Substitutions in a minibinder against a TIGR04076 family protein

Target, a TIGR04076 family protein: MKKVRITILKTTLDKDLAKEYGVEHLGACPLMRQGQVFYADYAKPEGFCDEAWKAIYQYVFALAHGAGSDVFYYGDWIKTPGVAICSCNDGLRPVIMKLEATEEMA

Starting binder: GNFFFFFFKNLYDYIIARFAEQLRQMQMDDENFYDYLEEAEEFVDELEEEVDEDDEELQELIRDMRIHLRHVLAIHEEQQARRARRR

Modelled complex:
């Protein structure tokens, strides 16, 4: 299978939702930060967030085995097959990630 | 006919899409995790029985699917152990 590169594109904070539903002084994700790069195969890479891994693992599996992002998106809103733009499951401060298959085999 | 397979380009893509959904279900539902794991293992076992032994691509996929299940199980059990320690 191919290794999958995970790039942290941005951290976020929805200020309106955080004000209404978050604890006082809630900030963006403290664990992941913009510019981090991880390489994955069938195991979660060291230092990667467990909850983010749960959110994206099906995409990692599909990309590692040569399926394009069209396998799990039913529309054509991704420009390049083989690239997925994903988020973790935190609705107040999602981390946004790019996933892409590499040419390196695992 | 072939109406089922028209939605997917080929059998390989169908297997990937179905297994990816099973992986998602396992990780989103801790309460039913082991039931979903059993269903996924049964799917892999049935697939292995039906796939030609000489089909190298599908045999490699089946091997890798079993590896993925072992890692998903390991992560689930590690999380349960951490939760138990916090109690």
């Amino acid at each position: 299978m191919k290794k999958v590169r995970i790039t942290i594109l941005k951290t976020t904070l929805d200020k309106d939702l955080a004000k209404e539903y978050g604890v006082e002084h809630l900030g963006a994700c403290p664990l992941m930060r913009q510019g981090q790069v991880f390489y994955a195969d069938y195991a979660k890479p060291e230092g990667f967030c467990d909850e983010a891994w749960k959110a994206i693992y099906q995409y990692v599996f599909a990309l590692a085995h040569g399926a394009g992002s069209d396998v799990f998106y039913y529309g054509d809103w991704i420009k390049t097959p083989g690239v997925a733009i994903c988020s973790c499951n935190d609705g107040l401060r999602p981390v946004i990630m790019k996933l892409e298959a590499t040419e390196e085999m695992a | 006919g072939n109406f089922f397979f028209f939605f997917f380009k080929n059998l390989y893509d169908y297997i990937i899409a179905r297994f990816a959904e099973q992986l998602r279900q396992m990780q989103m539902d801790d309460e039913n995790f082991y039931d979903y794991l059993e269903e996924a293992e049964e799917f892999v076992d049935e697939l292995e029985e039906e796939v030609d032994e000489d089909d190298e691509e599908l045999q490699e996929l089946i091997r890798d699917m079993r590896i993925h299940l072992r890692h998903v199980l390991a992560i689930h059990e590690e999380q349960q152990a951490r939760r138990a320690r916090r109690r």

All structures and binding outcomes described here are computed, and none has been measured.

1. What does A20S+L61M do to the starting binder? Prediction: Binding is expected to be weaker, so the starting design remains the current lead. Binder A20 rests against target Q58, and binder L61 against target F61 and H65. The model cannot place the variant reliably, and neither substitution can be blamed alone.

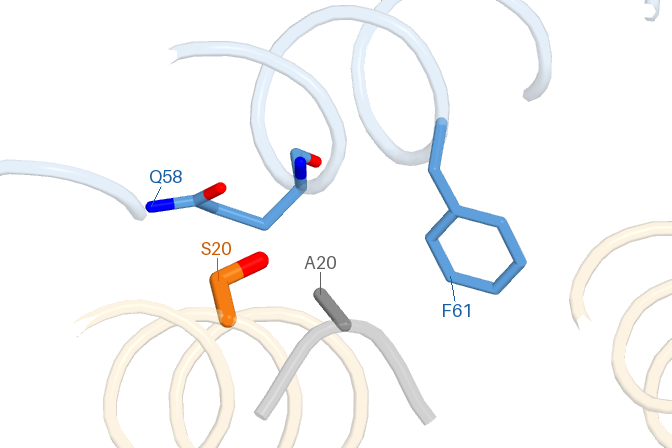
A20S near target Q58 and F61, with the old side chain in gray, the new one in orange and target residues in blue. Only one of the repeated predictions is pictured each time, with dashes for its possible hydrogen bonds; some don't hold up in repeat predictions, and the text doesn't count them.

2. How does A20T+Q27M fare? Prediction: Modelled binding is much stronger, and this becomes the current lead. Both helix 2 positions keep their target partners, Q58 for T20 and K54 and Y57 for M27. On helix 4, binder H71 gains a hydrogen bond to the target's Y42 backbone, while I75 and Q79 gain packing against target Y57 and K54, respectively. Threonine's added bulk and methionine's nonpolar chain may improve the fit, though their effects cannot be separated.

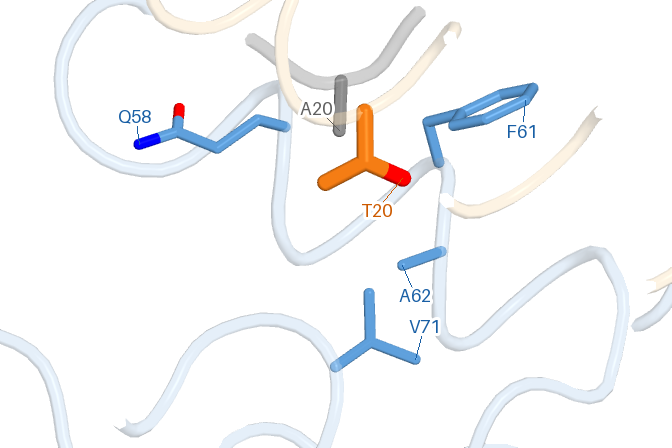
A20T with target Q58, F61, A62 and V71.

3. What follows from F19W+R24H? Prediction: The pair is expected to be very harmful and is dropped. In the current lead, F19 meets target F61 and R24 lies against target Q58. The variant has no dependable placement, perhaps because tryptophan is too bulky or histidine lacks arginine's reach.

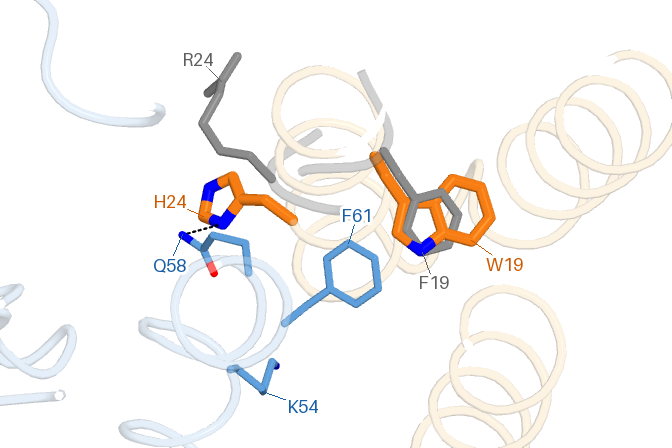
F19W and R24H with target K54, Q58 and F61.

4. What about M26T, in helix 2? Prediction: By the model, the design is far less likely to bind, and M26 stays. This methionine has no consistent contact with the target, so contacts do not explain why the variant's placement becomes uncertain. Threonine, which suits helices less well, might disturb the binder's own fold.

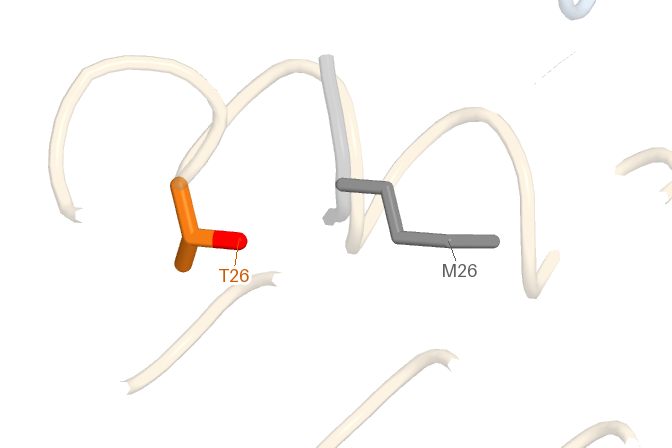
M26T, with the variant laid onto the earlier design's pose and no target residue near enough to draw.

5. How does R82S compare? Prediction: It is expected to be harmless but no improvement, so the current lead stands. Serine gives up the salt bridge from helix 4 to target D50, which suggests that this charge pair contributes little.

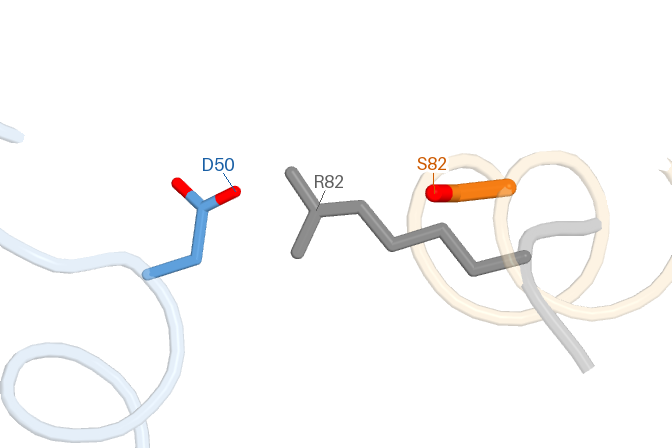
R82S beside target D50.

6. What happens with D64E+I67L? Prediction: The pair greatly destabilizes the modelled complex and is not kept. Like D64, binder E64 hydrogen-bonds to target Y42 and H65, and its longer chain also reaches target M1. Binder L67 still touches target Y42, but binder H68 loses its packing against target H65. These shifts do not clearly explain so large a setback, and added contacts evidently need not mean a better design.

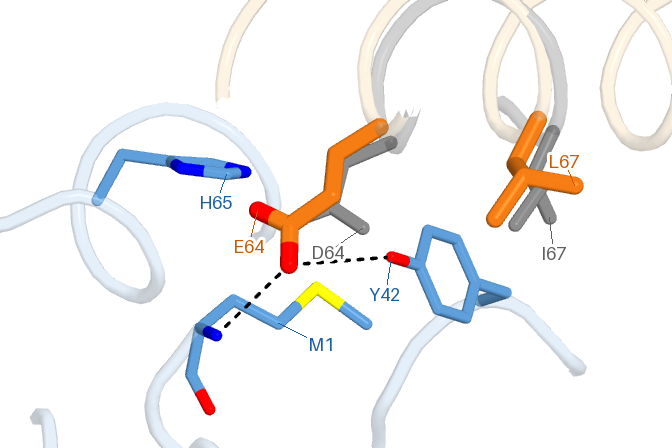
D64E and I67L with target M1, Y42 and H65.

7. What is the effect of Y12F+V72Y? Prediction: Computed binding is much weaker, and both are discarded. Without its hydroxyl, binder position 12 loses a hydrogen bond to the backbone of target H65. Binder Y72 still meets target Y57, but binder M27 and I75 lose that ring, and I16 loses target F61. The missing bond, crowding by the larger Y72, or both may be responsible.

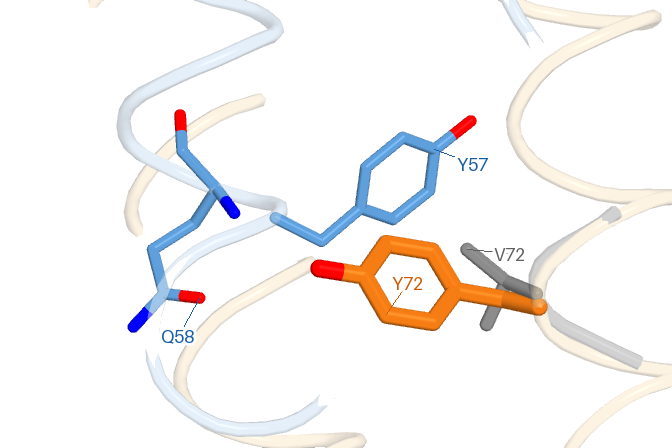
V72Y beside target Y57 and Q58.

8. Where does A17F+H68T leave the binder? Prediction: It is far less likely to bind, by the model, and the current lead holds. Binder F17 makes fuller contact with target V71. Binder T68 touches target Y57 and F61, but lacks histidine's hydrogen bond to Y57 and its reach to target M1, Y42 and H65. Binder I16, H71 and I75 also lose contacts. Removing the well-connected histidine plausibly outweighs the new packing.

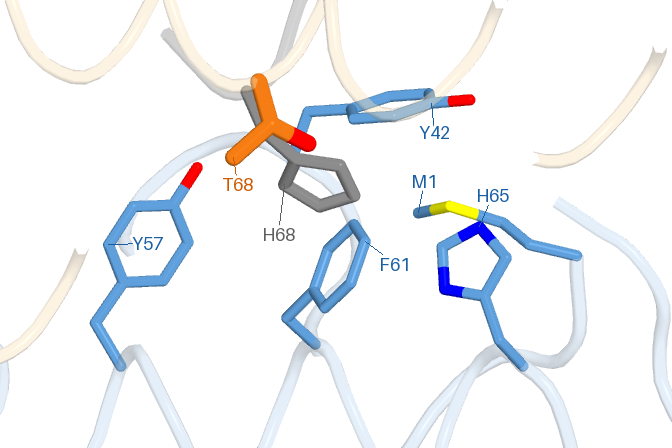
H68T among target M1, Y42, Y57, F61 and H65.

9. How does the complex respond to L23N+M65I? Prediction: It is strongly destabilized in the model, and neither substitution is kept. Binder L23 nestles against target Y57, Q58 and F61, and binder M65 also covers that phenylalanine. No reliable arrangement emerges for the variant. Polar asparagine may suit this aromatic patch poorly, and branched isoleucine may not fit where flexible methionine does.

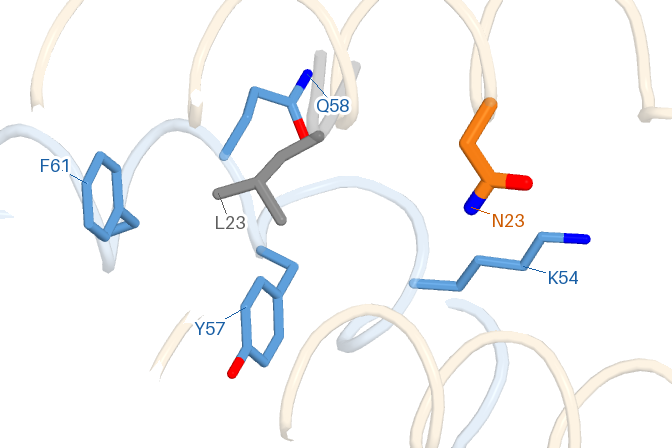
L23N, overlaid on the earlier design's pose, with target K54, Y57, Q58 and F61.

10. What comes of Y12F+L61M? Prediction: Expected binding is much weaker, leaving the current lead in place. Both original residues engage target H65, Y12 through a hydrogen bond to its backbone and L61 through packing. The model is unsure where the variant sits, possibly because both holds on that histidine change at once.

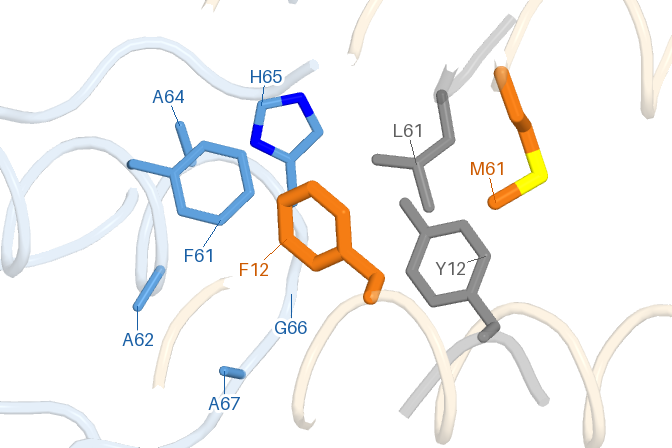
Y12F and L61M, overlaid on the earlier design's pose, with target F61, A62, A64, H65, G66 and A67.

11. What does L23F+R24L bring? Prediction: The pair is expected to be harmful and is set aside. Both helix 2 positions keep their partners, but contacts on helix 4 shift. Binder H68 trades packing against target H65 for a hydrogen bond, while D64 loses its bond to that residue and H71 its bond to the target's Y42 backbone. The bulkier phenylalanine may alter how the binder sits.

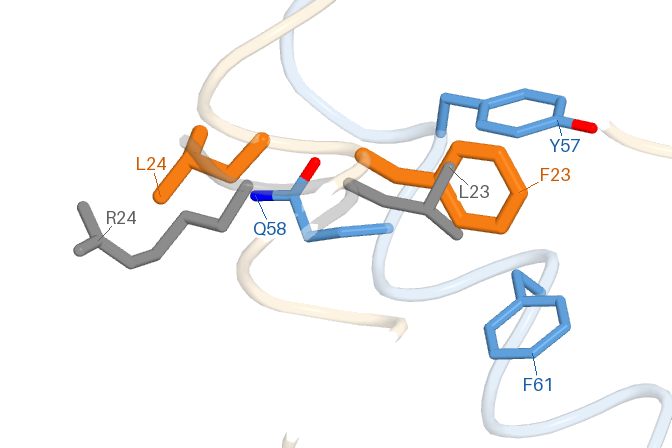
L23F and R24L with target Y57, Q58 and F61.

12. How does I75E, in helix 4, perform? Prediction: It stabilizes the modelled complex and joins the current lead. Isoleucine lies against target W53, K54 and Y57, whereas glutamate hydrogen-bonds to target W53 and the backbone of target K44. This site appears to favor a hydrogen bond acceptor, enough to offset binder H71 losing its bond to target Y42. Binder Q79 also shifts its packing from target K54 to D50.

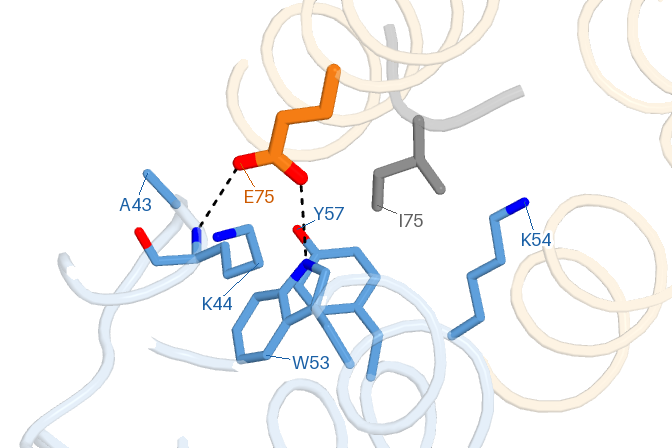
I75E among target A43, K44, W53, K54 and Y57.

13. What if the binder carries L61S+R83A? Prediction: Modelled binding is far weaker, and the pair is dropped. Leucine covers target F61 and H65, but the small, polar serine only grazes H65. Alanine removes a salt bridge to target E51, along with a possible repulsion from target K54. Binder E75 also loses its hydrogen bonds and sits near the like-charged target D50, so the cost may be spread across several sites.

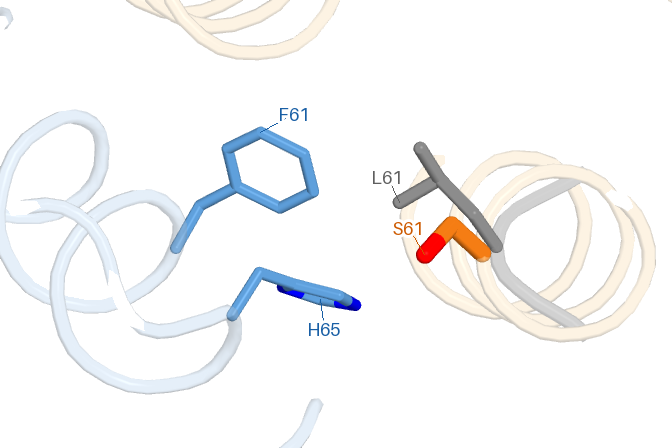
L61S beside target F61 and H65.

14. How does F19L+E75P turn out? Prediction: The model finds it very harmful, so the current lead is unchanged. Leucine replaces the ring that meets target F61, and proline cannot make glutamate's bonds to target K44 and W53. Proline may also kink helix 4, although the variant's placement is too uncertain to show what gives way.

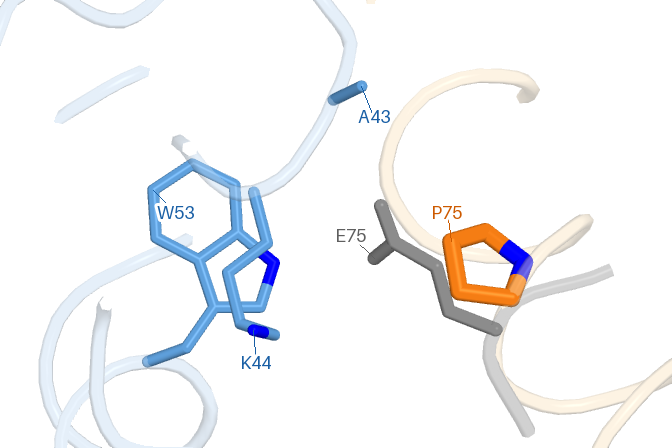
E75P, overlaid on the earlier design's pose, with target A43, K44 and W53.

15. What results from F8Y+Q79R? Prediction: By the model, this design is more likely to bind, and it becomes the current lead. Binder position 8, in a loop, makes no lasting target contact either way. R79 keeps glutamine's packing against target D50 and replaces a hydrogen bond to target K54 with packing, despite their like charges. Attraction to the acidic D50 might help, but no salt bridge appears, and neither substitution is tested alone.

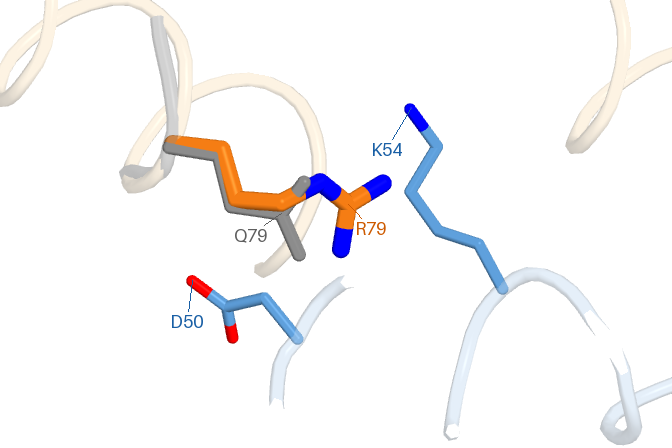
Q79R beside target D50 and K54.

16. What does L61F+R83A do? Prediction: Computed binding is weaker, and neither is carried forward. The binder's new phenylalanine touches the target's F61 as well as its H65, but binder I16 and M65 lose target F61, and L23 loses target Q58. Binder position 83 has no regular target contact before or after, so crowding by the ring is a plausible cause.

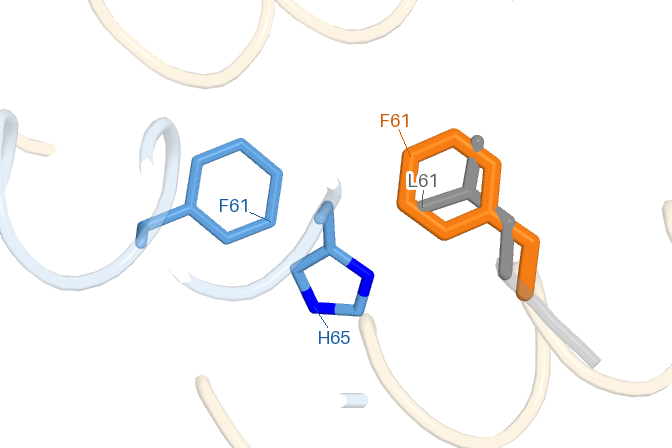
Binder substitution L61F beside target F61 and H65.

17. How does L23T fare? Prediction: It is expected to be very harmful, and L23 is retained. Leucine spans target Y57, Q58 and F61, while threonine reaches only Y57. Since this substitution comes alone, it suggests that the position needs a longer nonpolar side chain than threonine offers.

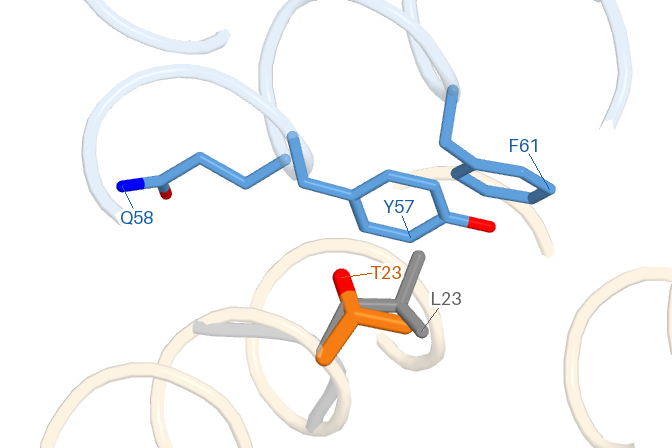
L23T with target Y57, Q58 and F61.

The best overall is design 15, which carries F8Y+A20T+Q27M+I75E+Q79R. Its predicted binding is much stronger than the starting binder's, and its interface is modelled with confidence.

Final binder: GNFFFFFYKNLYDYIIARFTEQLRQMMMDDENFYDYLEEAEEFVDELEEEVDEDDEELQELIRDMRIHLRHVLAEHEERQARRARRR

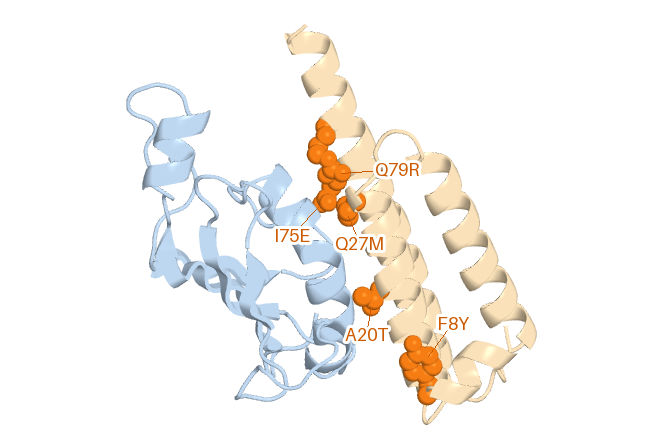
The whole final complex, with the target in pale blue, the binder in pale orange and side chains that differ from the start as orange spheres.

The predictions favor a binder whose helices 2 and 4 cover target Y57, F61 and H65 with nonpolar side chains: I16, F19, L23, M27, L61, M65 and V72. The evidence is most direct for leucine at 23. Binder T20 and R24 lie against target Q58, and binder I67 and H71 against target Y42. The favored designs also keep hydrogen bonds from binder Y12 to the target's H65 backbone, from D64 to target Y42 and from H68 to target Y57. Glutamate is preferred to isoleucine at 75, where it reaches target K44 and W53. Binder R79 is favored in the company of Y8, while the salt bridge from R82 seems dispensable.

The predictions argue against threonine at binder positions 23 and 26, even though 26 has no consistent target contact. With less certainty, because these substitutions come in pairs, they also discourage replacing L61, shortening H68, removing the Y12 hydroxyl, adding bulk at 19, 23 or 72, and putting proline in helix 4.